# Minibinder variants against an HTH cro/C1-type domain-containing protein

The target was an HTH cro/C1-type domain-containing protein.

Target sequence: MGTKSARKIFSENLQRLMRNKNVDQKELAEAIGVTQPTISNWIKEVKYPRIKRIQTLADYFNVPKSELTEENFVVSKNQIAAHITPDVTEDEMREIINFIEYIKSKRNSDK

Starting binder: SDEFEKMSLDEKIRVVIANIIYLIRLEREALKPGSKLSKRDLRRIEKELGENLSIAYDVIKKMNQ

Co-folded model of the target and the binder:
Amino acid sequence: MGTKSARKIFSENLQRLMRNKNVDQKELAEAIGVTQPTISNWIKEVKYPRIKRIQTLADYFNVPKSELTEENFVVSKNQIAAHITPDVTEDEMREIINFIEYIKSKRNSDK
Amino acid sequence: SDEFEKMSLDEKIRVVIANIIYLIRLEREALKPGSKLSKRDLRRIEKELGENLSIAYDVIKKMNQ
């Protein structure tokens, strides 16, 4: 089991952020001032963006640069929901996710 | 426990999430006015909650690898 490359990490994070914001490659390219092939090359792991481009993307998505550059797994509501009983409230589910995300953030910060 | 360590990742996450839900509910009961749960009980609940949350994080991380 190998560690993911920086290009793969960035590609996966970029695609996740695009899905969450419901923006396609053309829309993203226009929004941040690059060509659509530039976005495609990042997604296809052909190129890795320069630090200025990473900052531009982070600003656009309103996230820290680490959300693009670091290996992030996402605690999926669906993944957790598959393992709980039906009586669990939405508030309880949110609390569990928040706690786990807090632990993830803390461990990334301490490292 | 040794039995826990032998579980698959799917089994581990089910157990740990169930523990976390139980502990959250128990903590809420302990914090209600008139609770019969002591401060010692609350400290134990919070310690176990932290432990189970740490385990959940580790399991979820492995599931996503």
């Amino acid at each position: 089991m190998g560690t993911k490359s920086a290009r793969k990490i960035f590609s996966e994070n970029l695609q996740r952020l695009m899905r969450n914001k419901n923006v396609d490659q053309k829309e993203l390219a226009e929004a941040i001032g690059v060509t659509q092939p530039t976005i495609s090359n990042w997604i296809k792991e052909v190129k890795y963006p320069r630090i200025k481009r990473i900052q531009t993307l982070a600003d656009y998505f309103n996230v820290p640069k680490s959300e693009l550059t670091e290996e992030n797994f996402v605690v999926s509501k669906n993944q957790i929901a598959a393992h709980i009983t039906p009586d669990v409230t939405e508030d309880e589910m949110r609390e569990i996710i928040n706690f786990i995300e807090y632990i993830k953030s803390k461990r990334n910060s301490d490292k | 426990s040794d039995e826990f360590e032998k579980m698959s990742l799917d089994e581990k996450i089910r157990v740990v999430i169930a523990n976390i839900i139980y502990l959250i509910r128990l903590e809420r009961e302990a914090l209600k006015p008139g609770s019969k749960l002591s401060k010692r009980d609350l400290r134990r609940i919070e310690k176990e909650l932290g432990e189970n949350l740490s385990i959940a994080y580790d399991v979820i991380k492995k599931m996503n690898q």

All structures and binding outcomes here were computed predictions, and none was measured in an experiment.

## 1. Ile13 and Ile60

With methionine in place of Ile13 on helix 2 and leucine in place of Ile60 on helix 3, the first candidate was a far better predicted binder than the start. The starting binder could not be placed reliably on the target. Now Met13 lay against the target's His83, and Leu60 sat among its Phe73, Gln79, Ile80 and Ile100. Removing branching next to the backbone may have helped the helices fit, but neither mutation was tried alone. Both were carried forward in the reference, the best design so far.

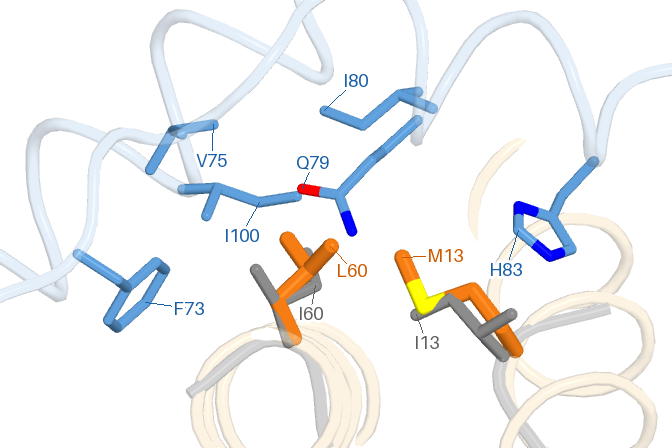
Methionine in place of Ile13 and leucine in place of Ile60 (old side chains gray, new orange), with target Phe73, Val75, Gln79, Ile80, His83 and Ile100 in blue. Each close-up shows one of several predicted models, with close polar atoms joined by dashes; some don't hold up in repeat predictions, and the text doesn't count them.

## 2. Asp10

Proline in place of Asp10, on helix 2, gave a much poorer predicted binder than the reference. The aspartate had hydrogen-bonded to the target's His83, and the candidate had no dependable binding mode. Proline cannot make that side-chain bond and also constrains a helical backbone, so either effect could have contributed.

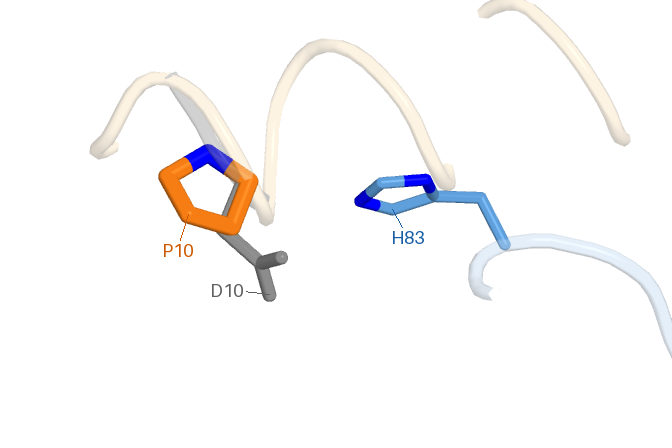
Proline in place of Asp10, overlaid on the reference pose beside target His83.

## 3. Ile24

Glutamine in place of Ile24 made for a far poorer predicted binder. From helix 2, the isoleucine had touched the target's Glu95 and Phe99, whereas the new complex was uncertain. A neutral amide was probably a poor partner for the phenyl ring, and it brought no charge to pair with the glutamate in compensation.

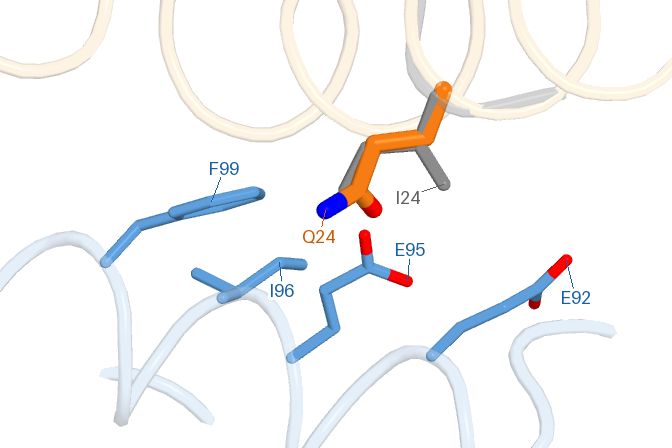
Glutamine in place of Ile24, overlaid on the reference pose near target Glu92, Glu95, Ile96 and Phe99.

## 4. Ile24 and Asn64

The candidate with lysine in place of Ile24 and valine in place of Asn64 was a much poorer predicted binder. In the reference, Asn64, at the end of helix 3, touched the target's Phe73 and hydrogen-bonded to its Gln79. Valine's side chain cannot form that bond, and lysine may have fitted less well against target Glu95 and Phe99. With two mutations and no reliable pose, the blame could not be divided.

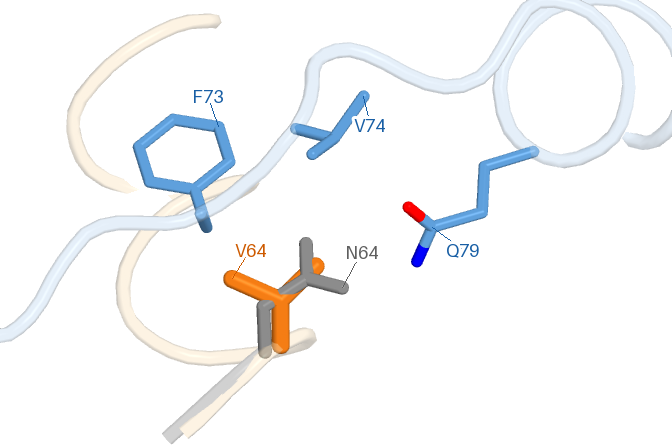
Valine in place of Asn64, overlaid on the reference pose near target Phe73, Val74 and Gln79.

## 5. Arg28

Leucine in place of Arg28 on helix 2 produced a far poorer predicted binder. Arginine had formed salt bridges with the target's Asp91 and Glu95, and the candidate's placement was uncertain. The likely cost was leaving that acidic patch facing a hydrocarbon, with no positive charge added nearby.

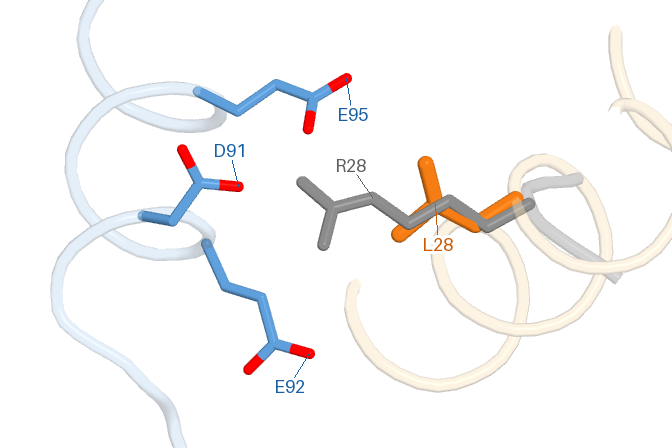
Leucine in place of Arg28, overlaid on the reference pose near target Asp91, Glu92 and Glu95.

## 6. Tyr57

Phenylalanine in place of Tyr57 on helix 3 yielded about as good a predicted binder as the reference. Either ring nestled against the target's Phe73, Ile100, Ile103, Lys104 and Arg107, which suggested that the ring did the work and the hydroxyl added little. The reference kept its tyrosine.

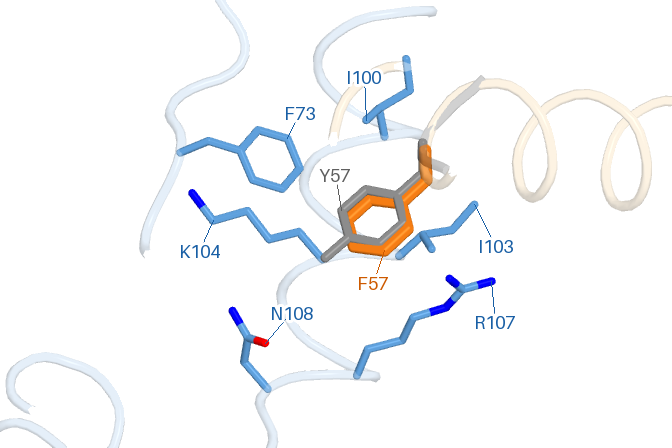
Phenylalanine in place of Tyr57, with target Phe73, Ile100, Ile103, Lys104, Arg107 and Asn108.

## 7. Ile21

With aspartate in place of Ile21, the design became a far poorer predicted binder. This helix 2 isoleucine had rested on a hydrophobic cluster of target Ile84, Val88 and Ile96. Burying a carboxylate there would strip away its water without offering a polar partner, which plausibly explained why no convincing complex emerged.

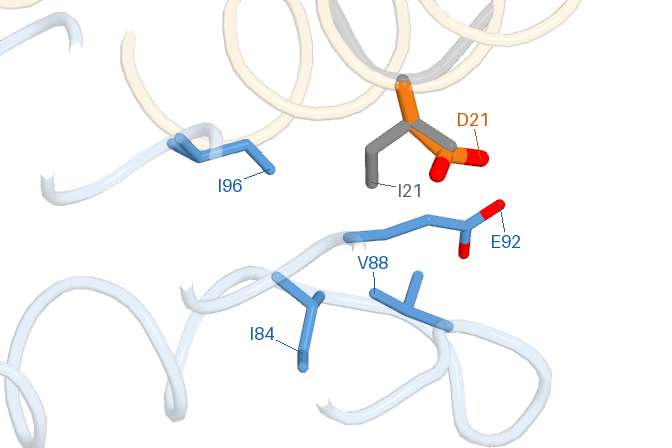
Aspartate in place of Ile21, overlaid on the reference pose near target Ile84, Val88, Glu92 and Ile96.

## 8. Met13 and Ile20

Threonine in place of Met13, together with methionine in place of Ile20, gave a poorer predicted binder. On helix 2, Met13 had contacted the target's His83 and Ile20 its Ile96, but the new contacts could not be trusted. Threonine is short and branched near the backbone, so it may have reached the histidine less well, although the mutation at position 20 could equally have been responsible.

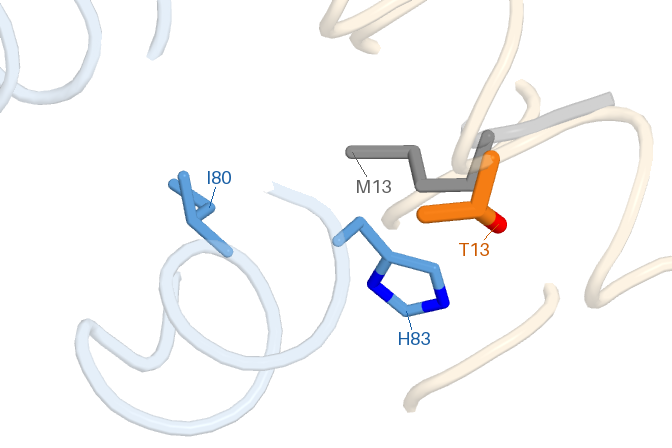
Threonine in place of Met13, overlaid on the reference pose near target Ile80 and His83.

## 9. Ile24 and Arg28

Combining arginine in place of Ile24 with histidine in place of Arg28 gave a predicted binder roughly level with the reference. Arg24 preserved the contacts with target Glu95 and Phe99 and added a salt bridge to Glu95, while His28 found no consistent partner. Elsewhere, the binder's Ala56 met target Ile100, its Ile17 left target His83, and its Glu27 no longer sat near the like-charged target Glu95.

Arg24 may have taken over part of Arg28's electrostatic role while its long side chain still covered the phenyl ring. Neither mutation was carried forward.

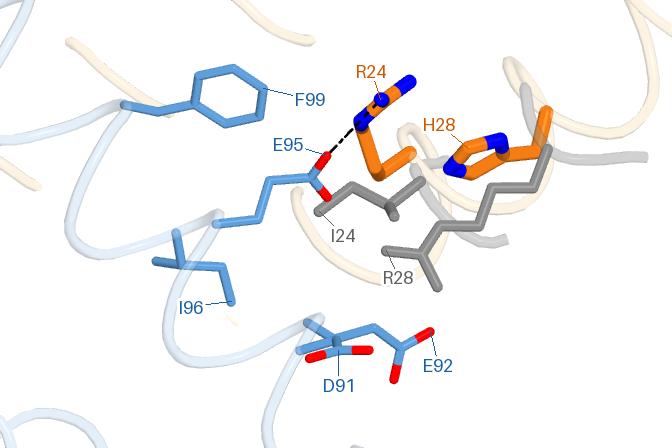
Arginine in place of Ile24 and histidine in place of Arg28, with target Asp91, Glu92, Glu95, Ile96 and Phe99.

## 10. Tyr57 and Asn64

Phenylalanine in place of Tyr57 plus isoleucine in place of Asn64 resulted in a much poorer predicted binder, whose position on the target was unresolved. The phenylalanine alone had made little difference, so suspicion fell on position 64. As in candidate 4, a branched hydrocarbon had replaced the amide that hydrogen-bonded to target Gln79, and either its shape or the missing bond may have mattered.

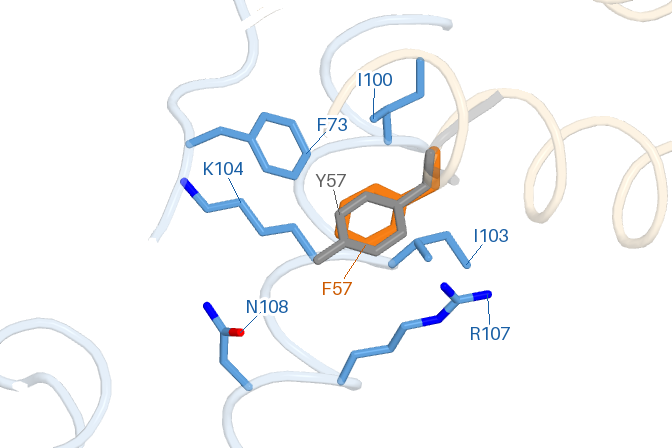
Phenylalanine in place of Tyr57, overlaid on the reference pose near target Phe73, Ile100, Ile103, Lys104 and Arg107.

## 11. Asp10

Glycine in place of Asp10 left the candidate a poorer predicted binder, though by less than proline had. Its docking was doubtful, and glycine has no side chain to bond with the target's His83. Both mutations at this position were consistent with a useful hydrogen bond, although both residues can also destabilize a helix.

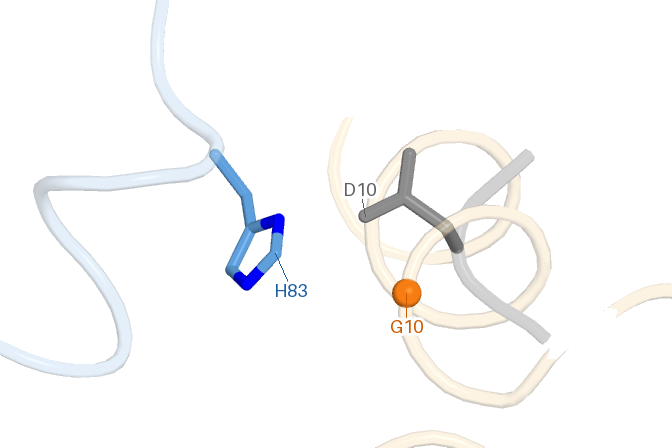
Glycine in place of Asp10, beside target His83.

## 12. Arg28

Carrying tyrosine in place of Arg28, this candidate was a far poorer predicted binder. It had no well-defined pose, and a neutral phenol could not reproduce the salt bridges to target Asp91 and Glu95. Losing Arg28 had been tolerated only alongside an arginine at position 24, suggesting that this patch needed a positive charge from one site or the other.

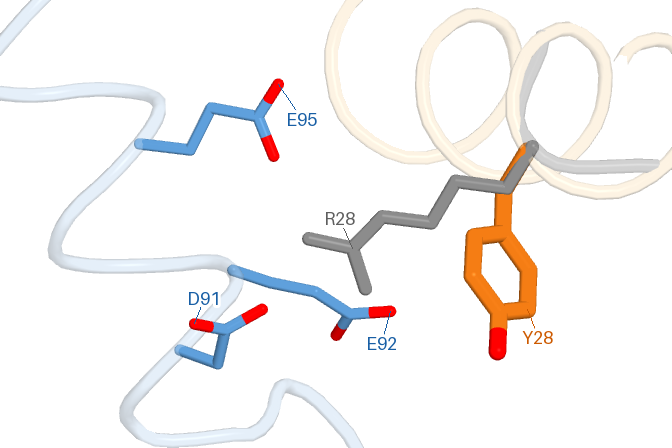
Tyrosine in place of Arg28, overlaid on the reference pose near target Asp91, Glu92 and Glu95.

## 13. Leu53

Valine in place of Leu53 on helix 3 made a better predicted binder. Leucine had touched only the target's Phe99, whereas valine also reached its Ile100 and Ile103. Contact with target Ile96 meanwhile passed from the binder's Ile20 to its Ile17. The smaller side chain perhaps let the helix settle more snugly on this hydrophobic surface. This candidate became the reference.

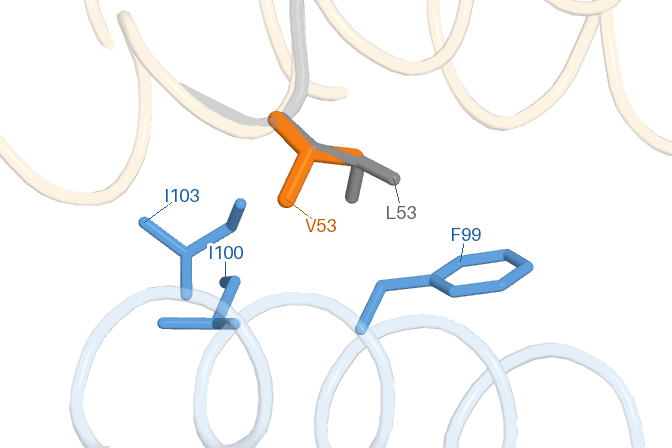
Valine in place of Leu53, with the earlier binder overlaid on the new pose near target Phe99, Ile100 and Ile103.

## 14. Met63

Asparagine in place of Met63 gave a poorer predicted binder than the new reference. From helix 3, methionine had reached the target's Asn20, but the shorter, polar asparagine made no lasting contact. The binder also lost Ile17's contact with target Ile96 and Asn64's hydrogen bond to target Gln79, so the methionine may have steadied the wider interface.

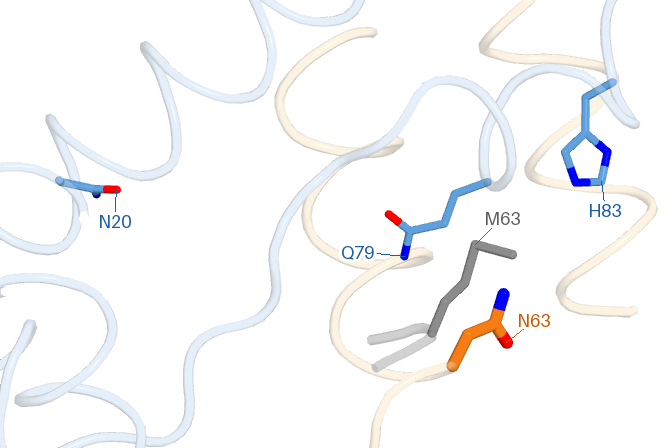
Asparagine in place of Met63, with target Asn20, Gln79 and His83.

## 15. Arg25

With leucine in place of Arg25 on helix 2, the candidate was a much poorer predicted binder. Arginine had made salt bridges to the target's Asp87 and Glu92, and without it no trustworthy complex was modelled. Leucine offers neither the charge nor the reach, which probably accounted for the loss.

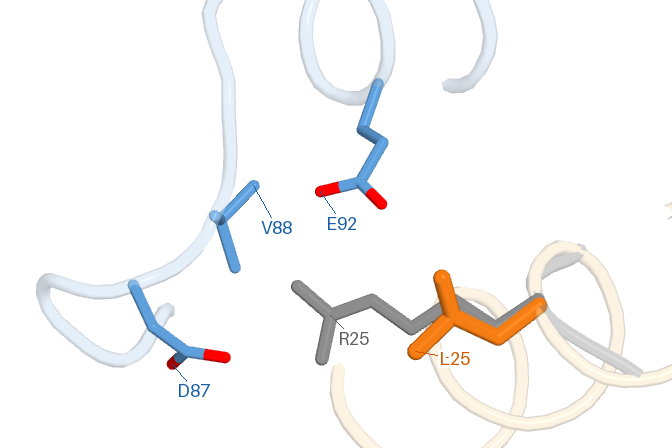
Leucine in place of Arg25, overlaid on the reference pose near target Asp87, Val88 and Glu92.

## 16. Ile17

Leucine in place of Ile17 on helix 2 produced a better predicted binder. Isoleucine had contacted the target's Ile80 and Ile96. Leucine kept Ile80, gave up Ile96 and picked up His83 and Ile84. As the two side chains are isomers, the gain probably came from shape or from leucine's greater preference for helices. The mutation was kept.

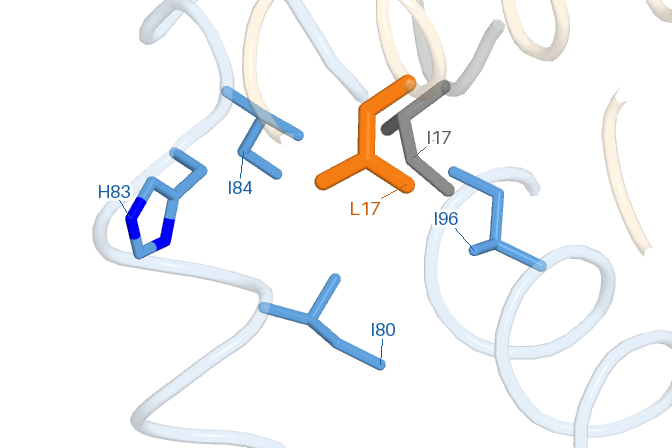
Leucine in place of Ile17, with target Ile80, His83, Ile84 and Ile96.

## What the predictions favored

Candidate 16 was the best overall and a far better predicted binder than the start, carrying Met13, Leu17, Val53 and Leu60 in a confidently modelled interface.

Final binder: SDEFEKMSLDEKMRVVLANIIYLIRLEREALKPGSKLSKRDLRRIEKELGENVSIAYDVLKKMNQ

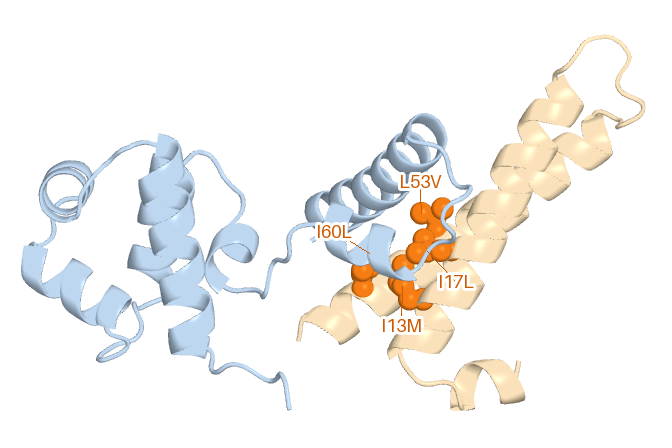
The whole final complex, with the target pale blue, the binder pale orange and side chains that differ from the start as orange spheres.

On binder helix 2, the predictions favored well-fitting hydrophobic side chains: Met13, Leu17 and Ile21 covered the target's Ile80, His83, Ile84, Val88 and Ile96. Polar contacts flanked them, with binder Asp10 bonding to target His83, Arg25 pairing with target Asp87 and Glu92, and Arg28 with target Asp91 and Glu95. Position 24 suited a side chain able to cover target Phe99, either isoleucine or, alongside His28, arginine.

On helix 3, they favored a compact valine at 53 against target Phe99, Ile100 and Ile103, an aromatic ring at 57, and leucine at 60, which ended up against target Phe73, Val75 and Gln79. Leu60 and Met13 were supported only as a pair. A long methionine at 63 and a hydrogen-bonding asparagine at 64 completed that face.

The predictions disfavored proline or glycine at 10, a carboxylate at 21, glutamine at 24, asparagine at 63 and probably branched hydrocarbons at 64. They also argued against removing Arg25 or Arg28 without supplying another positive charge to the target's acidic patch.